Student: My target is the J domain of the Aliivibrio fischeri co-chaperone DjlA: DAYNLLGISEDADPKTIKRAHRKLMNEHHPDKLVAKGLPPEMMNMAKEKAQEIQAAYDLIKKEKGIK

My starting nanobody, numbered sequentially along its chain, is: DVQLVESGGGLVQAGGSLRLSCAASGFTFSYEAMYWGRQAPGKGREWVSGISLKGNRTAYASSVKGRFTISRDNAKNTLYLQMNNLKPEDTALYYCVKIGDAGERSSPNYEGGFYWGQGTQVTVSS

Predicted starting complex, target first:
């Protein structure tokens, strides 16, 4: 589930996992969306996705022992 | 491939109502916040409404608040916009929108970091 949310295989190496997290945060982070023109009043809809991306990454880091 | 297909537009008298639908495919709909945008003749695109991935948070442009209601049915991969008390200034091409992914950047529907549907025309006569 966490791997599906990041769009990676359960067998992904740490470099792939970190790259996927970085790419998804660049696409979904509220600061990046403001820069792309999303109005402030609509930012709360995006925050949930960014929070889920971060939570999935944190879980995978614990499972794989990644710092 | 990602598809966002809007429907439900048409010609309506001022004060009338319309319900727009957007059928989504090619991605996990329940993982995405969804938005409605519009473009009136001779103007740029503007954001109309947004809804969180679970549907528990919504937002509206001030010009439509109290008249429009966004909703979603994640089981049917469908986004809705109920438009009541329509005004001539609501006349526009209405778009279903999501945050664009890197793999979508080559699509003609990807613009400005977002993926836009083809739009459905709403025309409100006085």
């Amino acid at each position: 589930d966490a791997y599906n949310l990041l769009g990676i295989s359960e067998d992904a190496d740490p470099k792939t996992i970190k790259r996927a997290h970085r790419k998804l945060m660049n696409e979904h982070h509220p600061d990046k969306l403001v820069a792309k023109g999303l109005p402030p009043e609509m930012m709360n809809m995006a925050k949930e996705k960014a929070q889920e991306i971060q939570a999935a990454y944190d879980l995978i880091k614990k499972e794989k022992g990644i710092k | 491939d990602v598809q966002l297909v809007e429907s439900g537009g048409g010609l309506v008298q001022a004060g009338g109502s319309l319900r727009l639908s957007c059928a989504a495919s090619g991605f996990t709909f329940s993982y995405e916040a969804m938005y409605w945008g519009r473009q009136a003749p001779g103007k740029g695109r503007e954001w109309v409404s947004g809804i969180s991935l679970k549907g528990n948070r919504t937002a509206y442009a001030s010009s439509v608040k109290g008249r429009f209601t966004i909703s979603r049915d994640n089981a049917k991969n469908t986004l809705y916009l109920q438009m009541n008390n329509l005004k001539p200034e609501d006349t526009a091409l209405y778009y279903c929108v999501k945050i664009g992914d890197a793999g979508e950047r080559s699509s003609p529907n990807y613009e400005g970091g977002f993926y836009w549907g083809q739009g459905t025309q709403v025309t409100v006569s006085s």

How does it sit?

Tutor: All structures and binding effects here are model predictions, not experimental findings. The nanobody's A33, Y35, A59 and framework W47 cover a hydrophobic patch formed by target L38, P39, M42 and M45. In CDR3, I99 and F114 meet target H28, L33, K36 and L38. Binder E32 and R57 form salt bridges with target K49 and E48, respectively.

Student: R57 in CDR2 has that bridge, and D101 in CDR3 grazes target E27. Would ordering R57S/D101S give me a better binder?

Tutor: Yes, a better one is predicted, and this becomes the parent sequence. S57 gives up the bridge and brushes target N44 and M45, while S101 still grazes E27. Removing a negative charge near E27 may help, though the changes come together.

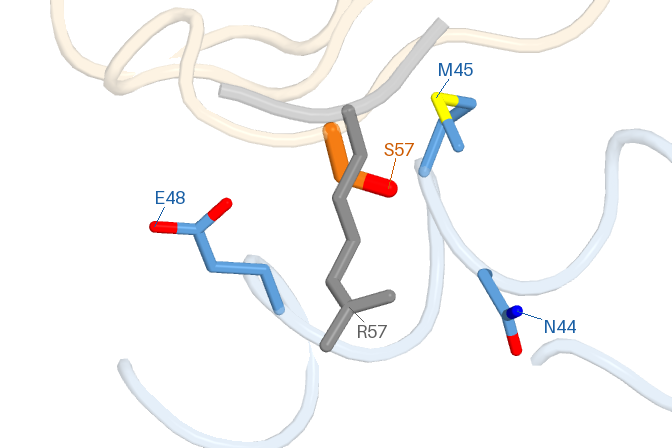
R57S near target N44, M45 and E48, with the old side chain gray, the new one orange and target residues blue. The close-ups each come from a single predicted structure, whose polar contacts are dashed; the text goes by what most predictions agree on, which may be fewer bonds.

Student: L53 in CDR2 rests on target E48 and K49, and F114 on L33, K36 and L38. Is L53V/F114K a poorer binder than the parent sequence?

Tutor: Yes, far poorer in prediction, with no reliable pose. Lysine puts a charge among leucines and beside target K36, and valine shortens the reach at 53. Either could be responsible.

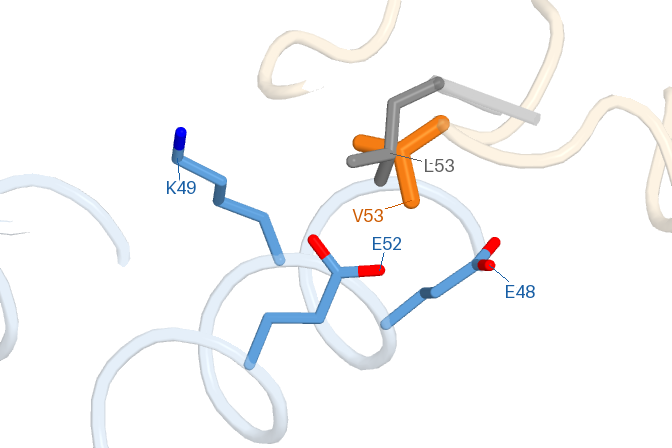
L53V near target E48, K49 and E52.

Student: Y35 in CDR1 lies against target L38, M42 and M45. Should Y35D be considered a gain-of-binding variant?

Tutor: No, it is predicted to lose much of its binding, and no convincing complex forms. A small, charged aspartate probably cannot replace a ring against these greasy side chains.

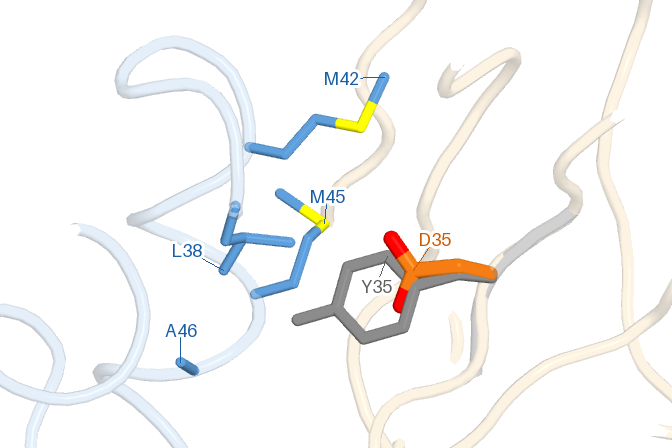
Y35D laid onto the parent's pose, with target L38, M42, M45 and A46.

Student: Y35 covers that patch, and A59 in CDR2 touches target M42. Would Y35W/A59I mature affinity?

Tutor: No, modelled affinity erodes. W35 adds contact with target A46 and a hydrogen bond to the M42 backbone, and I59 reaches M45. However, binder W47 loses its hydrogen bond to the target's G37 backbone, so the added bulk may disturb the fit.

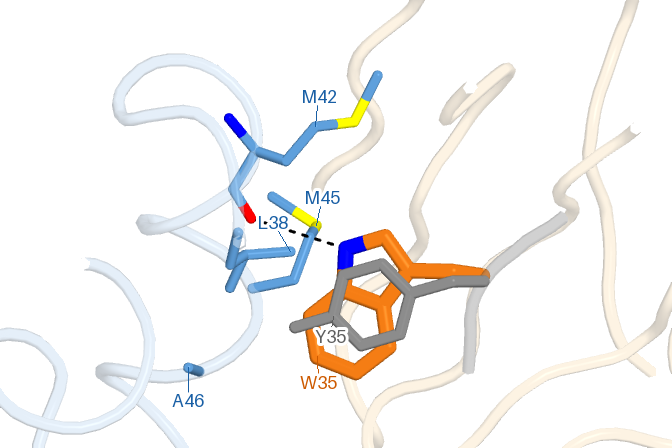
Y35W with target L38, M42, M45 and A46.

Student: Does Y35N/T58I reduce affinity? Besides the ring on the patch, it replaces T58 in CDR2, which skims target M45.

Tutor: Yes, predicted affinity drops sharply, leaving no dependable pose. Together with Y35D, this suggests small polar residues suit the patch badly even when uncharged, although T58I may contribute.

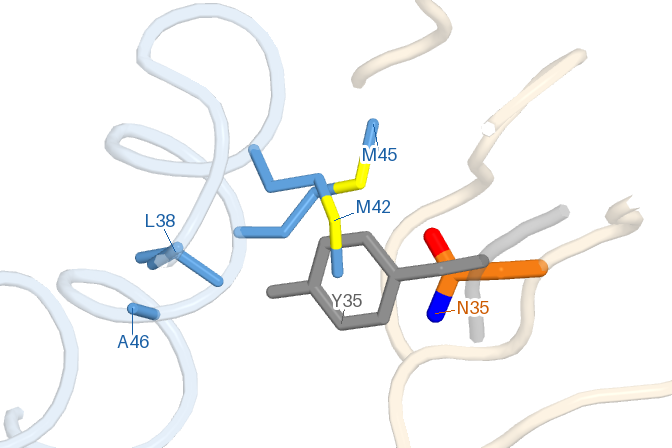
Y35N with target L38, M42, M45 and A46.

Student: Y31 in CDR1 touches target L5 and hydrogen-bonds through its backbone to K49, while I99 sits against H28 and L33. Will Y31V/I99F engage the target more strongly?

Tutor: No, much less strongly, the model predicts. Both positions keep their contacts and F99 adds target A46, but binder A102 loses its backbone hydrogen bond to target E27. The larger ring may displace CDR3, though valine's part is unresolved.

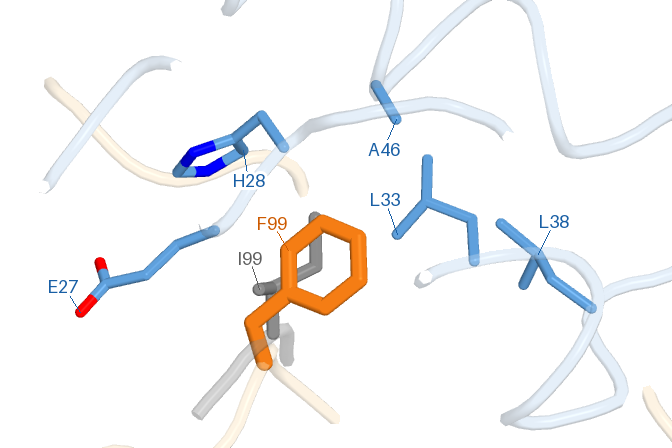
I99F with target E27, H28, L33, L38 and A46.

Student: G50 in CDR2 just reaches target M42 and M45, and F114 lies on L33, K36 and L38. Would G50L/F114Y be a better binder to order?

Tutor: No, it is expected to be far worse, and its placement is uncertain. Leucine may crowd the methionines, or tyrosine's hydroxyl may be awkward among the leucines.

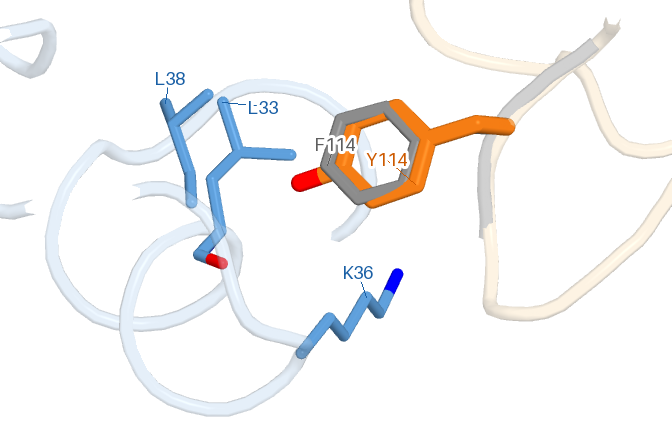
F114Y laid onto the parent's pose, with target L33, K36 and L38.

Student: E32 in CDR1 pairs with target K49, S101 grazes E27, and the backbone of A102 hydrogen-bonds to E27. Is E32Y/S101D/A102E a poorer binder?

Tutor: Yes, it is predicted to be poorer. Y32 trades the bridge for packing on target H28. D101 hydrogen-bonds to H28, and E102 keeps the backbone bond while bridging to target K23. Both acids sit close to E27, however, and repulsion may outweigh the gains.

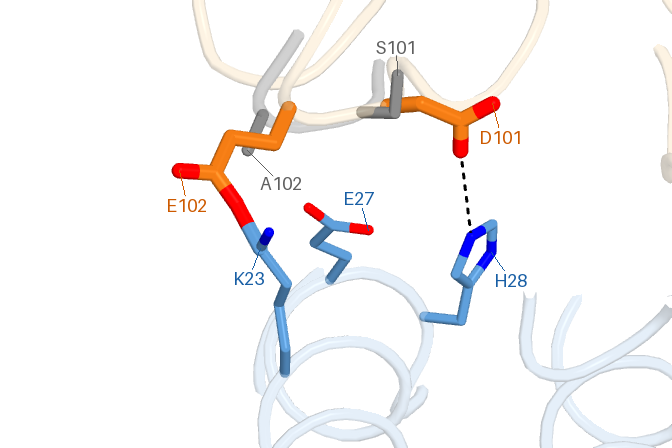
A102E and S101D with target K23, E27 and H28.

Student: S57 brushes target N44 and M45, and F114 spans L33, K36 and L38. Does S57A/F114L count as a gain of binding?

Tutor: No, it loses computed binding. A57 settles on target M45 and binder A59 picks up E41, but L114 holds only K36. Losing the ring's coverage of both target leucines is the likelier cost.

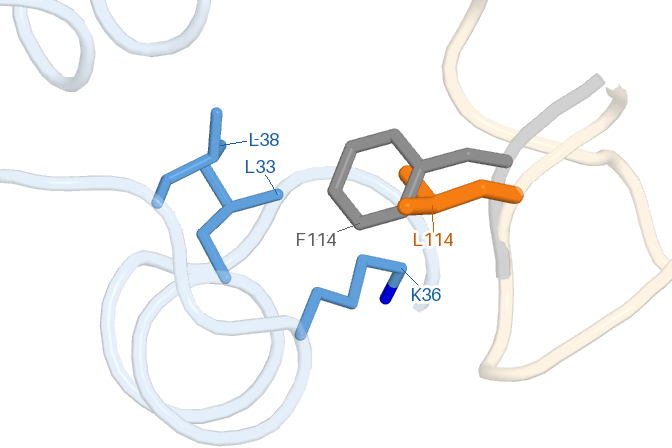
F114L with target L33, K36 and L38.

Student: In CDR2, G50 skims the target methionines, S52 hydrogen-bonds to E48, and L53 lies on E48 and K49. Is G50I/S52G/L53F affinity-maturing?

Tutor: No, predicted affinity erodes severely and the model finds no trustworthy pose. As with leucine, bulk at 50 may not fit, but the missing serine hydroxyl and the larger ring at 53 are also suspects.

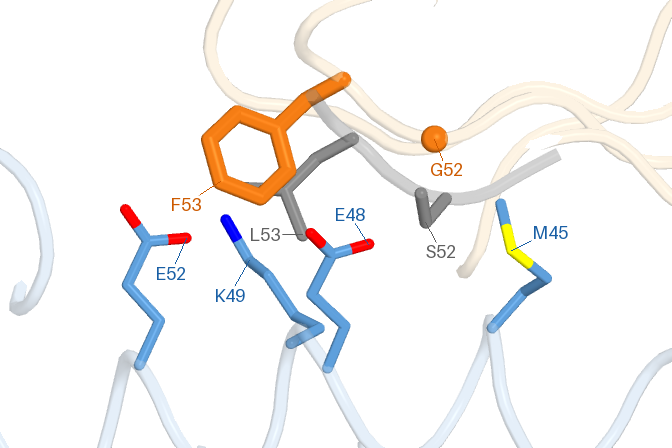
L53F and S52G with target M45, E48, K49 and E52.

Student: E32 bridges to target K49, and T58 lightly touches M45. Does E32S/T58I lower affinity?

Tutor: Yes, it seems to decrease in the model. Neither new residue keeps a steady hold on the target, so the bridge goes with nothing in return, which plausibly explains the loss.

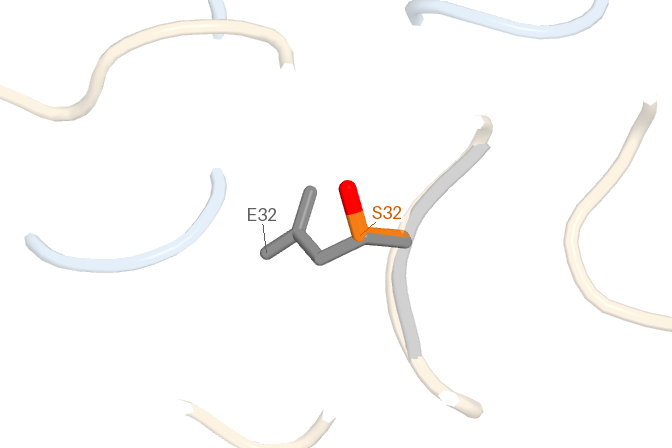
E32S with the old binder laid onto the new pose, and no target residue near enough to draw.

Student: Will E32Y/Y35F/G112N engage more strongly? It replaces the bridge to target K49, the ring on the patch, and a CDR3 glycine that grazes target K36.

Tutor: Yes, more strongly by prediction, making this the new parent sequence. Y32 rests on target H28, F35 keeps L38, M42 and M45, and N112 lies against K36 and hydrogen-bonds to its backbone. Binder S57 also settles onto M45. Dropping the hydroxyl at 35 may suit the hydrophobic patch, but no single change can take the credit.

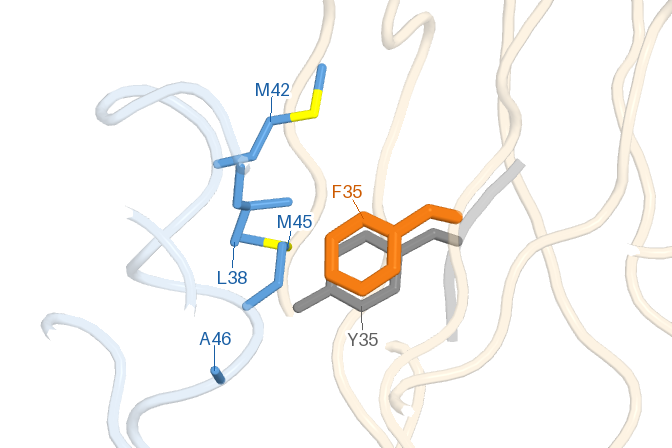
Y35F with target L38, M42, M45 and A46.

Student: L53 leans on target E48 and K49, and I99 on H28 and L33. Would ordering L53G/I99M improve on that?

Tutor: No, the prediction is a far worse binder. G53 makes no lasting contact, and M99 moves to target V34 and A46. Binder Y31 gains H28 and K49, but S57 leaves M45 and K54 switches its salt bridge from target E48 to E52. The interface seems to slip without its two aliphatic supports.

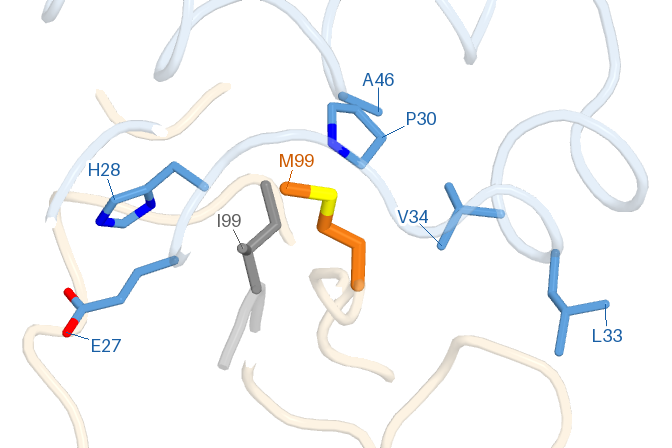
I99M with target E27, H28, P30, L33, V34 and A46.

Student: N112 touches target K36 and bonds to its backbone. Is N112D a poorer binder?

Tutor: Yes, far poorer in the model, despite placing an acid near a lysine. D112 hardly reaches K36. Binder Y31 gains target L5, but K54 loses its bridge to E48, and S57 and A59 leave M45. Asparagine's amide can donate a hydrogen bond to a backbone carbonyl and aspartate cannot, which probably matters here.

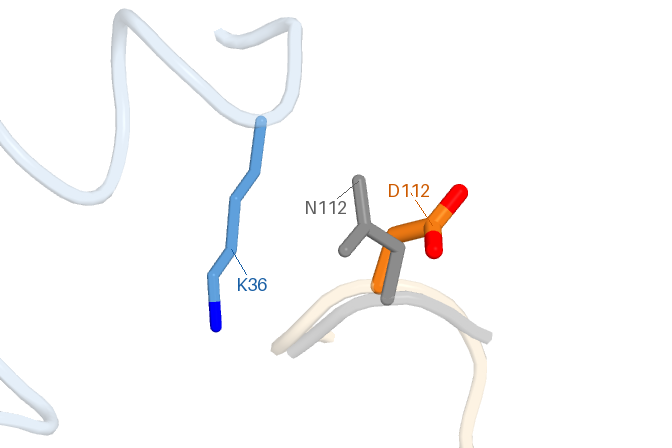
N112D beside target K36.

Student: F35 covers target L38, M42 and M45, and G50 skims both methionines. Should F35Y/G50A be considered a gain-of-binding variant?

Tutor: No, it shows a large predicted loss. A50 presses on the methionines while Y35 keeps only L38. Binder K54 also leaves target E48, and A59 leaves M45. Since tyrosine covers the whole patch in earlier designs with G50, I suspect even a methyl at 50 crowds it.

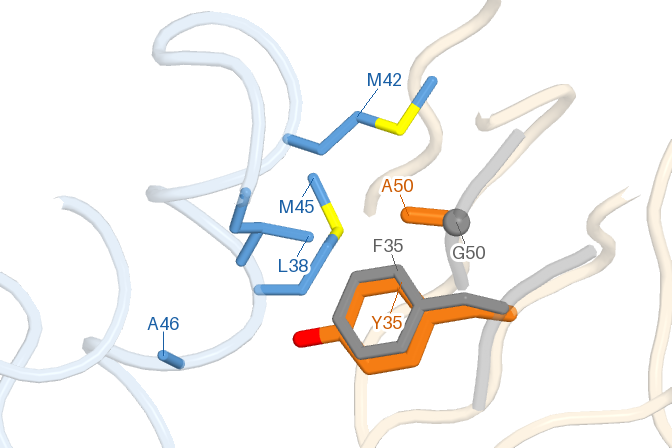
F35Y and G50A with target L38, M42, M45 and A46.

Student: I99 sits against target H28 and L33. Would I99S be an affinity-maturing change?

Tutor: No, expected affinity erodes. S99 touches target A46 instead. Binder Y31 and F35 gain contacts, but W47 loses M42 and its bond to the G37 backbone, and K54 stops packing on E48. Serine is probably too small and polar to fill isoleucine's place.

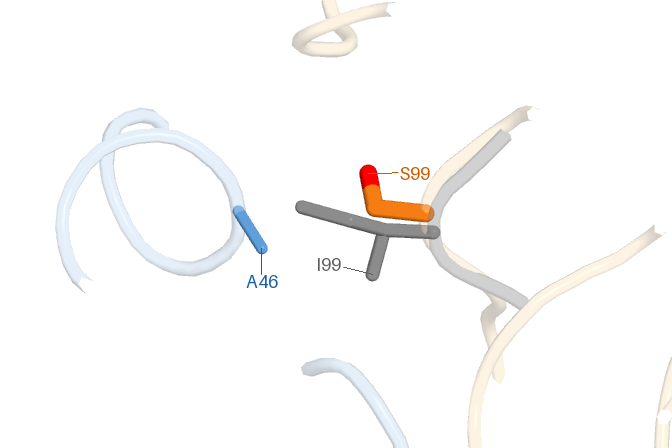
I99S near target A46, with the old binder laid onto the new pose.

Student: In CDR3, S101 grazes target E27 and G113 grazes K36. Does S101L/G113L reduce affinity?

Tutor: Yes, predicted affinity falls steeply, with no credible pose. Two leucines may overfill the space, or the loop may need glycine's flexibility.

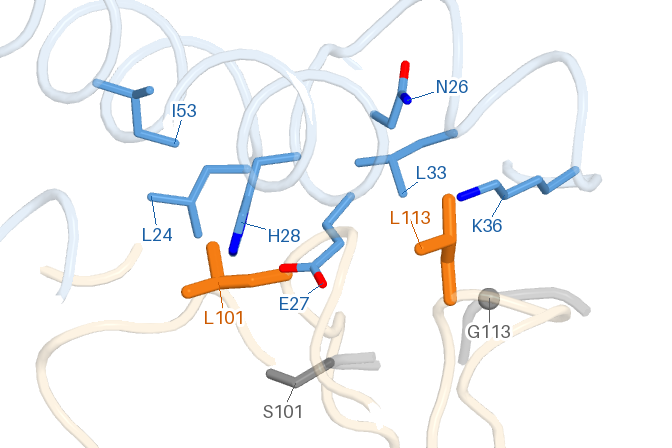
G113L and S101L laid onto the parent's pose, with target residues including E27, H28, L33 and K36.

Student: With S101 just reaching target E27, will S101D alone engage the target more strongly?

Tutor: No, less strongly, according to the model. D101 hydrogen-bonds to target H28 but brings its negative charge close to E27. This isolates the change and supports repulsion as a cost in earlier designs carrying D101.

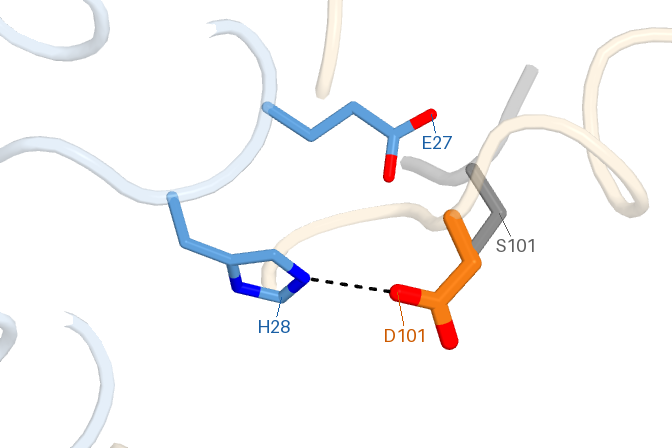
S101D with target E27 and H28.

Student: Y31 now only brushes target K49. Would ordering Y31W give me a better binder?

Tutor: Yes, it is predicted to be better, and it is carried forward. W31 lightly touches target N4, L5 and K49, while binder I99 loses its contact with H28. These contacts don't clearly explain the gain.

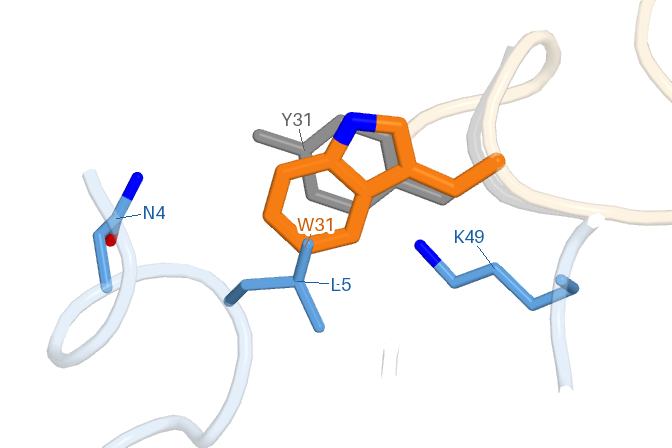
Y31W with target N4, L5 and K49.

Student: Which design is best overall?

Tutor: That one, Y31W/E32Y/Y35F/R57S/D101S/G112N. It has a confidently modelled interface and is predicted to bind far better than the start: DVQLVESGGGLVQAGGSLRLSCAASGFTFSWYAMFWGRQAPGKGREWVSGISLKGNSTAYASSVKGRFTISRDNAKNTLYLQMNNLKPEDTALYYCVKIGSAGERSSPNYENGFYWGQGTQVTVSS

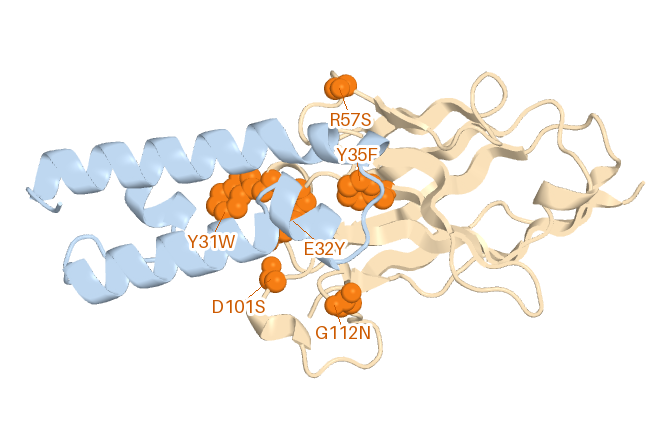
The final complex, target pale blue and binder pale orange, with side chains that differ from the start as orange spheres.

Student: What does this target want from a binder?

Tutor: The predictions favor close hydrophobic coverage of target L33, L38, M42 and M45. The best design supplies it with phenylalanines at 35 and 114, isoleucine at 99 and framework W47, supported by small A33, S57 and A59, with glycine kept at 50.

Around that core, they favor asparagine at 112 for the target's K36 backbone, a small neutral residue at 101 near E27, and tryptophan at 31. Binder Y32 lies on target H28, A102's backbone bonds to E27, and L53 and K54 hold E48.

They disfavor small polar residues at 35 or 99 and aspartate at 101 or 112. Variants that enlarge 50 or 113, or replace L53 or F114, also fare worse, though always alongside other changes. An added contact or salt bridge is no guarantee of improvement, especially if it disturbs the core or brings like charges together.